Substitutions in a minibinder against a DUF1273 family protein

A site that mixes nonpolar side chains with amides and charged groups poses a chemical problem: a binder must displace water from the surface without leaving polar groups buried and unpaired. The site considered here lay on a DUF1273 family protein from Eubacteriales, mainly along one helix and a strand and loop near the end of the sequence shown. The binder was a helical minibinder of 90 residues.

Target sequence: MEKACSGFGHRTVFGNIELAVQACVIQAIEMGCTVFYTGAMGEFDSVFISAVRAAKRRYPALGLRLICVKPYLTNEMNTHKAQYDALYDDVLVPEELMGLHYKRAIPARNRWMVDRSDMVIGYVIRQTGGAYAAVQYARTQGKVVCPVIASDQ

Starting binder: MESPRQLFLKDPEFRKQKKKELKKLLESKDKEAPEENLLFLATAVASGKKEVFKDIREMVKEIKKKAPKVAKKFEKNFSFDAYIKFFLNQ

Predicted complex (target, then binder):
Amino acid sequence: MEKACSGFGHRTVFGNIELAVQACVIQAIEMGCTVFYTGAMGEFDSVFISAVRAAKRRYPALGLRLICVKPYLTNEMNTHKAQYDALYDDVLVPEELMGLHYKRAIPARNRWMVDRSDMVIGYVIRQTGGAYAAVQYARTQGKVVCPVIASDQ
Amino acid sequence: MESPRQLFLKDPEFRKQKKKELKKLLESKDKEAPEENLLFLATAVASGKKEVFKDIREMVKEIKKKAPKVAKKFEKNFSFDAYIKFFLNQ
């Protein structure tokens, strides 16, 4: 069974996190993770995506896969398919989320990602919001959590 | 076979050898060793294994001493002290 790592973070990033995210991605790879999940929402996720894509280029023999997990189907997934294909190895909506009200879908998507992950990389600076909830859920499920701590510029 | 990072976290003798290797590379002015070792140490401190924090501090101090320009640039983007304080205050 392939080991997986999910990234969760606030949509706005304060300070520099690039090296911290890189360090956590390296730790996930050393743990044996080959699958990386992202919700692709906001500045943390952009840095996480960039770090995983850089690792794919640096370690091509490892077969690392970056998967975008959407909470529901959107027209954008079809109209922007080339942009998605350029960034991700796969884009999916978990079948377990079908039929959920859209307001419940994002928290459920986050829990789905944690449940399928052995490690979570988290940028959480407030005890509120979806990233905080996802990382707390990961801790209650006994997942390895690698914290992303920003540095001042 | 265990990775160098796993060995660094669990084996005091490996840490001792790693420090000796770093010192030799810094004295020989190896151009890649400072940044490569800072990234290695960043991944190690992010693990939260408190037993290695003293060794990490010592190695970072050596790099700051022998390659201060590289260390200054690295520390604008990553704080070893912030990670150590975070884990010690948990």

Nothing was measured in the lab: all structures were predicted, and each effect was judged by a computed score for the interface. Each round was built on and compared with the template, meaning the best design up to that point.

Round 1. R5V and T43V together gave a large predicted gain and were carried forward. The starting binder could not be placed reliably on the target. Now its Val5, in helix 1, rested against the target's Glu30, and its Val43, in helix 3, lay against the target's Ala23, Ile26 and Gln27. Valine has a methyl where threonine has a hydroxyl, which plausibly suited this largely nonpolar patch, but neither substitution was tested alone.

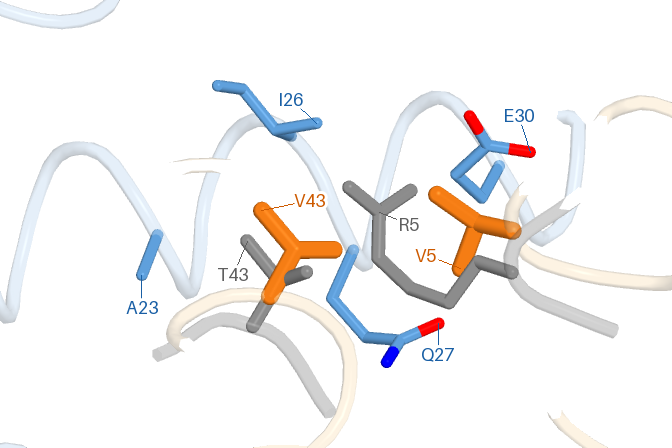
T43V and R5V with the target's Ala23, Ile26, Gln27 and Glu30, showing old side chains in gray, new ones in orange and target residues in blue. Throughout, dashed lines are the polar contacts of just the one model drawn; a bond that most other predictions lack is treated as absent in the text.

Round 2. V43H was far inferior by the score, and the template kept Val43. Valine had fitted against the target's Ala23, Ile26 and Gln27, whereas with histidine the binder had no dependable placement. A larger, polar ring was probably a poor match for that patch in both shape and chemistry.

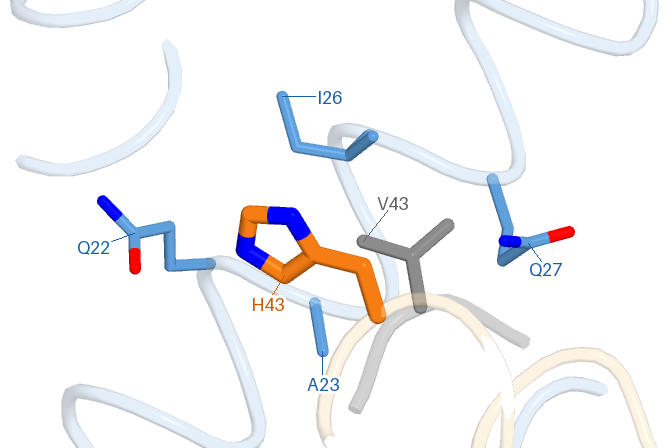
V43H with the target's Gln22, Ala23, Ile26 and Gln27.

Round 3. P34V brought a predicted gain and joined the template. Neither proline nor valine at this position in helix 3 kept up any contact with the target, but the binder's nearby Glu36 gained a salt bridge to the target's Arg58. Replacing proline restores a backbone NH and frees the local geometry, so the benefit may have come indirectly, through the way helix 3 was seated.

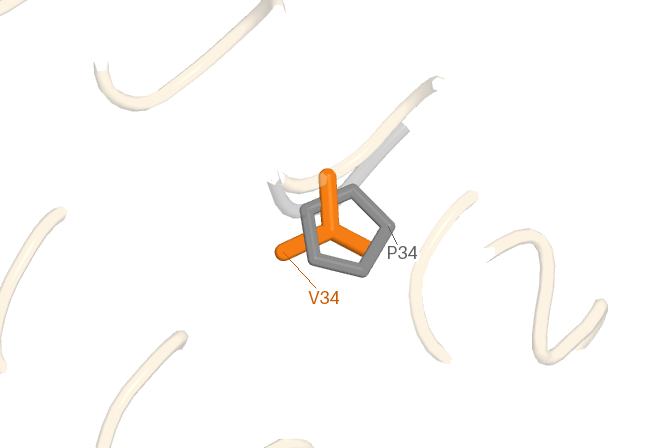
P34V, with no target residue near enough to be drawn.

Round 4. Q6S with K76H left the score essentially unchanged, and neither was kept. In helix 1, serine lost the hydrogen bond from the binder's Gln6 to the backbone of the target's Glu30. In helix 5, His76 preserved lysine's contacts with the target's Ser151 and Gln153 and added hydrogen bonds to Asn16 and the Gln153 backbone. The binder's Glu75 gained a backbone hydrogen bond to Ser151, while its Asn77 let go of Asn16. These exchanges may have cancelled out.

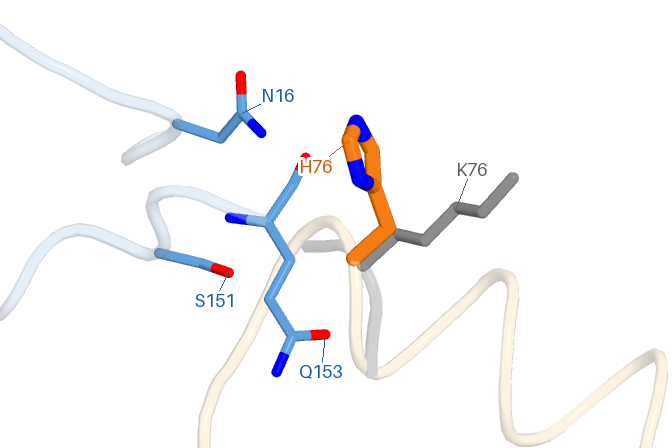
K76H with the target's Asn16, Ser151 and Gln153.

Round 5. Y83Q caused a large predicted loss and was dropped. The binder's Tyr83, in helix 6, had nestled against the target's Ala20, Pro147 and Ile149 and hydrogen-bonded to the backbone of the latter two. Glutamine retained only the bond to Pro147, and the salt bridge to the target's Arg58 also disappeared. A polar amide apparently could not stand in for the ring's nonpolar surface.

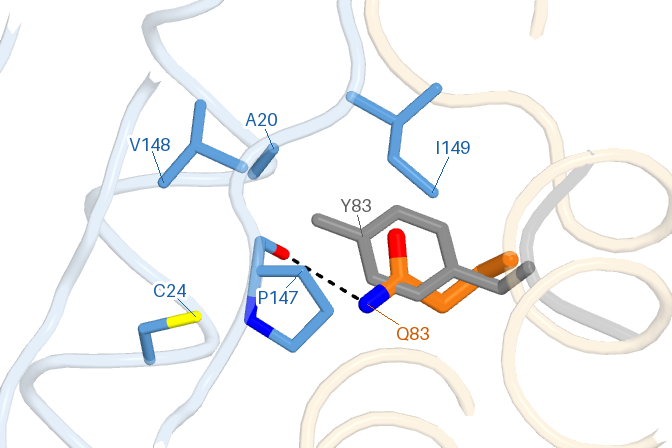
Y83Q with the target's Ala20, Cys24, Pro147, Val148 and Ile149.

Round 6. With Y83K the design was far inferior by the score, so Tyr83 stayed. Lysine held none of tyrosine's contacts, and the binder shifted on the target. Its Leu39 came away from the target's Gln22 and Ile26, and its Val43 from Ala23. The cost of burying a charge among nonpolar residues could explain a disturbance that reached as far as helix 3.

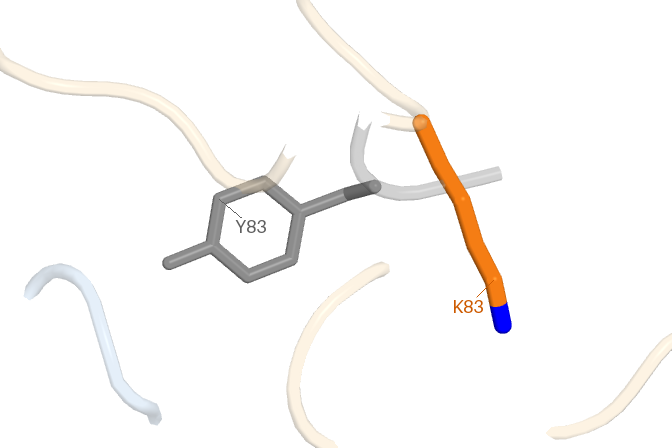
Y83K, with the old binder laid onto the new pose and no target residue close enough to draw.

Round 7. V43Y produced a predicted loss and was not retained. Tyrosine still touched the target's Ala23 and Ile26, added packing and a hydrogen bond with Gln22, and met Gln27 through a backbone hydrogen bond instead of packing. The binder's Gln6 and Ala46 gained contacts with the target's Glu30 and Ala23, respectively. However, its Leu39 lost Gln22 and Ile26, and the Arg58 salt bridge broke. The bulky ring seemed to make its contacts at the expense of its neighbors' fit.

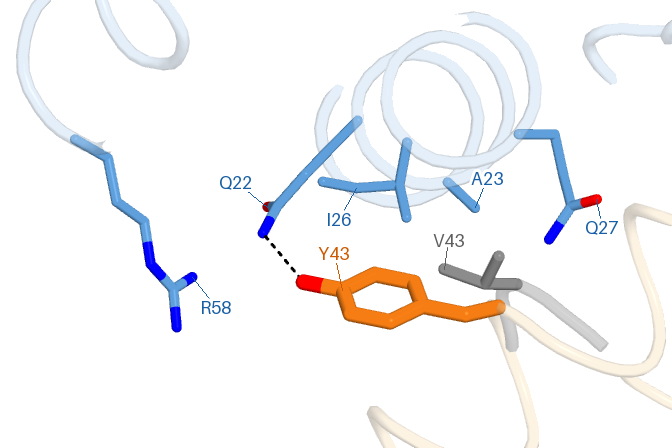
V43Y with the target's Gln22, Ala23, Ile26, Gln27 and Arg58.

Round 8. Y83M scored about level with the template, which stayed as it was. Methionine still lay against the target's Pro147 and Ile149, but lacked the Ala20 contact and both hydrogen bonds. The binder's Ala46 and Ser47 reached the target's Gln27, and its Ala82 reached Ile149, while the Arg58 salt bridge and the contact of its Leu39 with Ile26 lapsed. Set beside glutamine, this suggested that nonpolar packing mattered more at position 83 than hydrogen bonding.

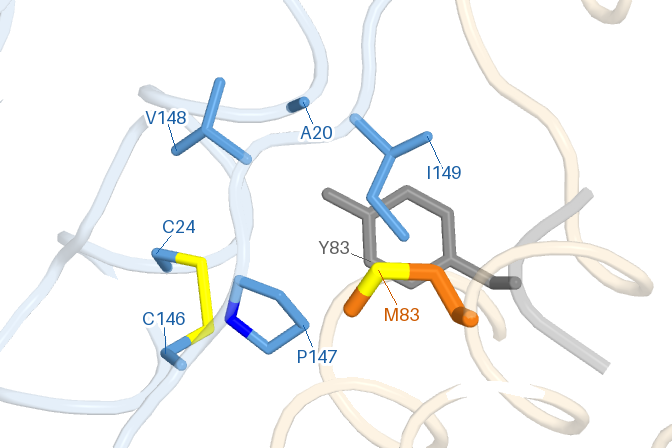
Y83M with the target's Ala20, Cys24, Cys146, Pro147, Val148 and Ile149.

Round 9. A42F led to a large predicted loss and was discarded. The binder's Ala42, in helix 3, had only grazed the target's Ala23, and with phenylalanine no trustworthy arrangement of the complex emerged. There was probably too little room between the two helices for a ring, however hydrophobic.

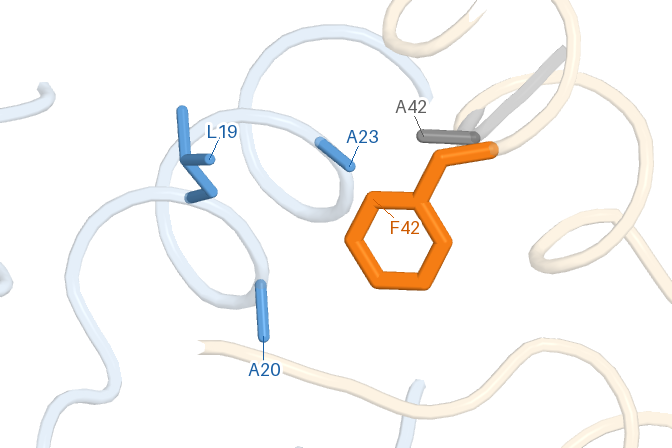
A42F with the target's Leu19, Ala20 and Ala23.

Round 10. S3R and E36D made no appreciable difference to the score and were left out. The binder's loop residue Ser3 had hydrogen-bonded to the target's Glu30; arginine leaned on that residue and bonded to its backbone. The binder's Met1 reached the target's Ile29 and Leu62, and its Val5 gained a hydrogen bond with Glu30 as its Gln6 lost one. The shorter Asp36 formed no salt bridge with the target's Arg58, so that bridge was either worth little or offset by the new contacts.

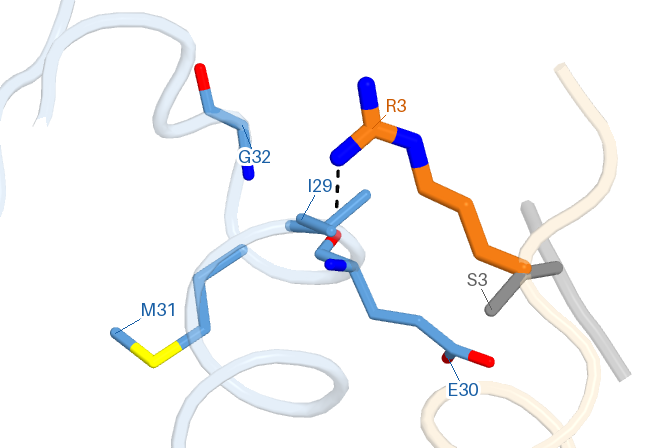
S3R with the target's Ile29, Glu30, Met31 and Gly32.

Round 11. The pair A82G and Y83F was inferior by the score and was set aside. Glycine, like alanine, only brushed the target's Ile149. Phenylalanine kept tyrosine's packing and added the target's Cys24, but had no hydroxyl for the hydrogen bonds. The binder's Ala46 and Ser47 gained contacts, while its Glu36, Leu39 and Asn77 each lost one. Glycine may have loosened helix 6, since methionine had managed without the hydroxyl, but the two effects could not be separated.

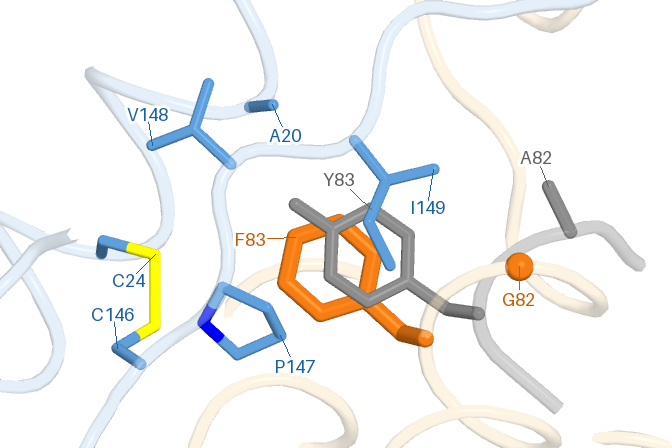
Y83F and A82G with the target's Ala20, Cys24, Cys146, Pro147, Val148 and Ile149.

Round 12. Combining V43I with F86L gave a predicted loss, and the template stood. Isoleucine kept valine's three packing partners and added a backbone hydrogen bond to the target's Gln27. In helix 6, Leu86 touched the target's Pro147 and Ile149, as phenylalanine had. The binder's Ala82 gained Ile149, its Leu39 lost Ile26, and the Arg58 salt bridge opened. Leucine may have covered the surface less fully than a ring, though the contacts did not clearly explain the result.

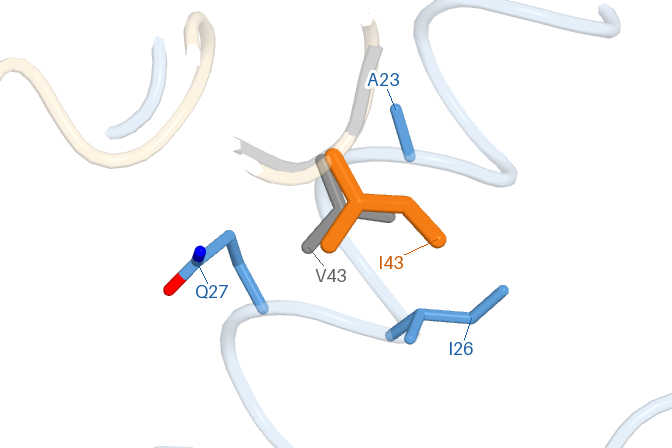
V43I with the target's Ala23, Ile26 and Gln27.

Round 13. L39Y was roughly neutral by the score and was not adopted. The binder's Leu39, in helix 3, had rested on the target's Gln22 and Ile26, whereas tyrosine rested on Leu19. Its Val43 gained a backbone hydrogen bond to the target's Gln27, and the Arg58 salt bridge was lost. This position appeared to have room to trade one packing surface for another.

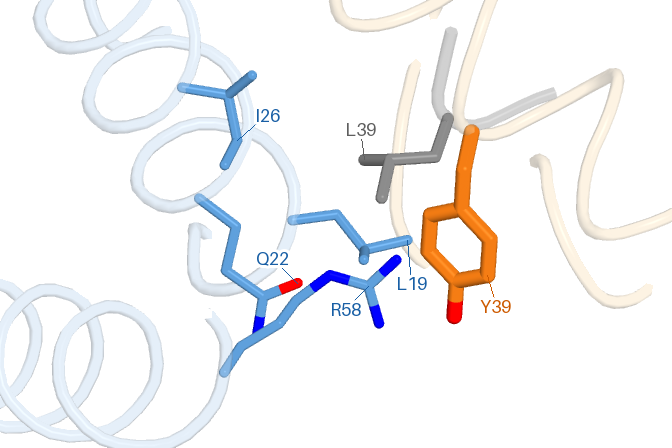
L39Y with the target's Leu19, Gln22, Ile26 and Arg58.

Round 14. Y83R came out far inferior by the score and was rejected. Where tyrosine had sat against the target's Ala20, Pro147 and Ile149, arginine left the whole binder without a reliable position. As with lysine, a charged tip was the likely problem on this nonpolar surface.

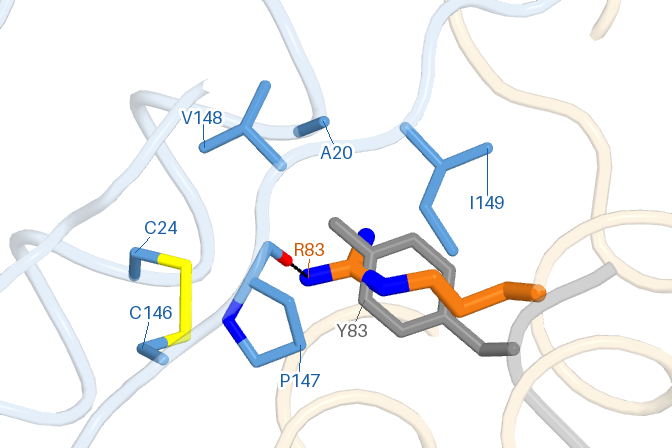
Y83R with the target's Ala20, Cys24, Pro147, Val148 and Ile149.

Round 15. V43I alone yielded neither a predicted gain nor a loss, so valine remained. Isoleucine lay against the target's Ala23 and Ile26 and exchanged packing on Gln27 for a backbone hydrogen bond. The Arg58 salt bridge and the contact of the binder's Leu39 with Ile26 again vanished, here without evident cost. The loss in round 12 therefore pointed to F86L, either alone or in combination with V43I.

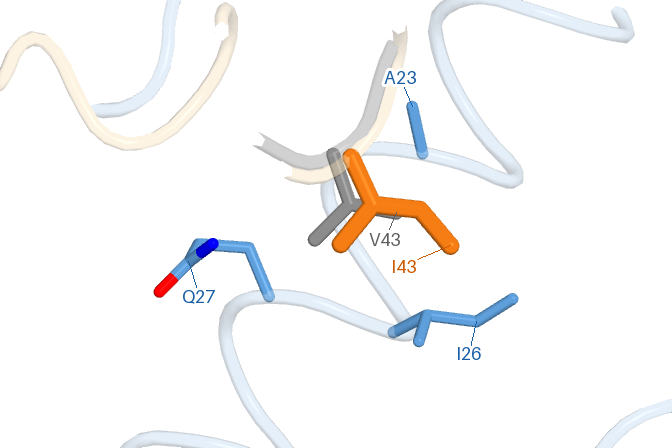
V43I beside the target's Ala23, Ile26 and Gln27.

Round 16. Y83E resulted in a large predicted loss, leaving the template untouched. The binder took up a different pose, in which its Glu83 formed a salt bridge with the target's Lys70 in place of tyrosine's contacts with Ala20, Pro147 and Ile149. That patch seemed to suit a negative charge no better than a positive one.

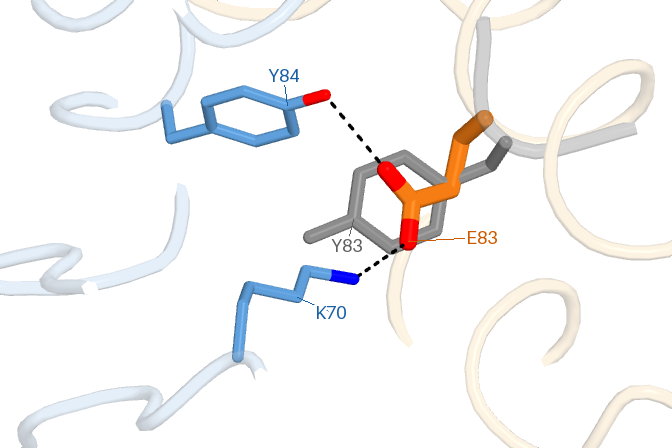
Y83E with the target's Lys70 and Tyr84, the old binder laid onto the new pose.

Round 17. A46V was superior by the score and entered the template. The binder's Ala46, in helix 3, had scarcely reached the target's Cys146, but valine packed against Ala23, Cys24, Gln27 and Cys146. Its two extra methyl groups probably filled a gap between the target's helix and strand.

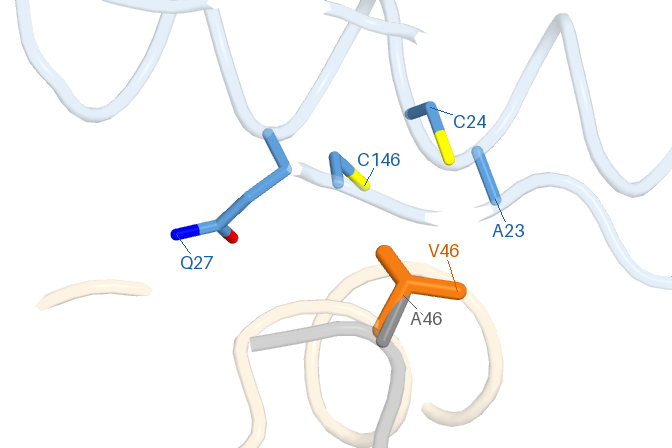
A46V with the target's Ala23, Cys24, Gln27 and Cys146.

The best design overall was that of round 17, carrying R5V, P34V, T43V and A46V. It was far superior to the start by the score, and its interface was predicted with confidence.

Final binder: MESPVQLFLKDPEFRKQKKKELKKLLESKDKEAVEENLLFLAVAVVSGKKEVFKDIREMVKEIKKKAPKVAKKFEKNFSFDAYIKFFLNQ

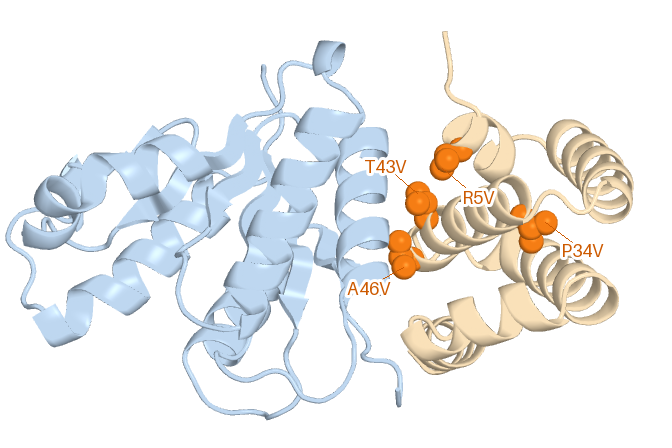
The final complex, with the target in pale blue, the binder in pale orange and the side chains that differ from the start as orange spheres.

The predictions favored a binder that covered the target's helix and neighboring strand with nonpolar side chains of fitting size. On binder helix 3, this meant valine or isoleucine at 43, against the target's Ala23 and Ile26, and valine at 46, reaching Cys24 and Cys146. Position 42 did better small, position 39 accepted leucine or tyrosine, and valine was preferred to proline at 34 despite making no lasting contact. On binder helix 6, they favored tyrosine or methionine at 83, and probably phenylalanine at 86, over the target's Pro147 and Ile149.

Around this core, the binder's Phe74, Phe78 and Phe87 covered the target's Leu19, Ala20 and Pro147 but were never varied, and its Val5 lay against Glu30. Polar contacts with the target's Asn16, Glu30 and Arg58 could be rearranged with little predicted effect. The predictions argued against a charge or an amide at binder position 83, rings at 42 or 43, and glycine at 82 paired with phenylalanine at 83.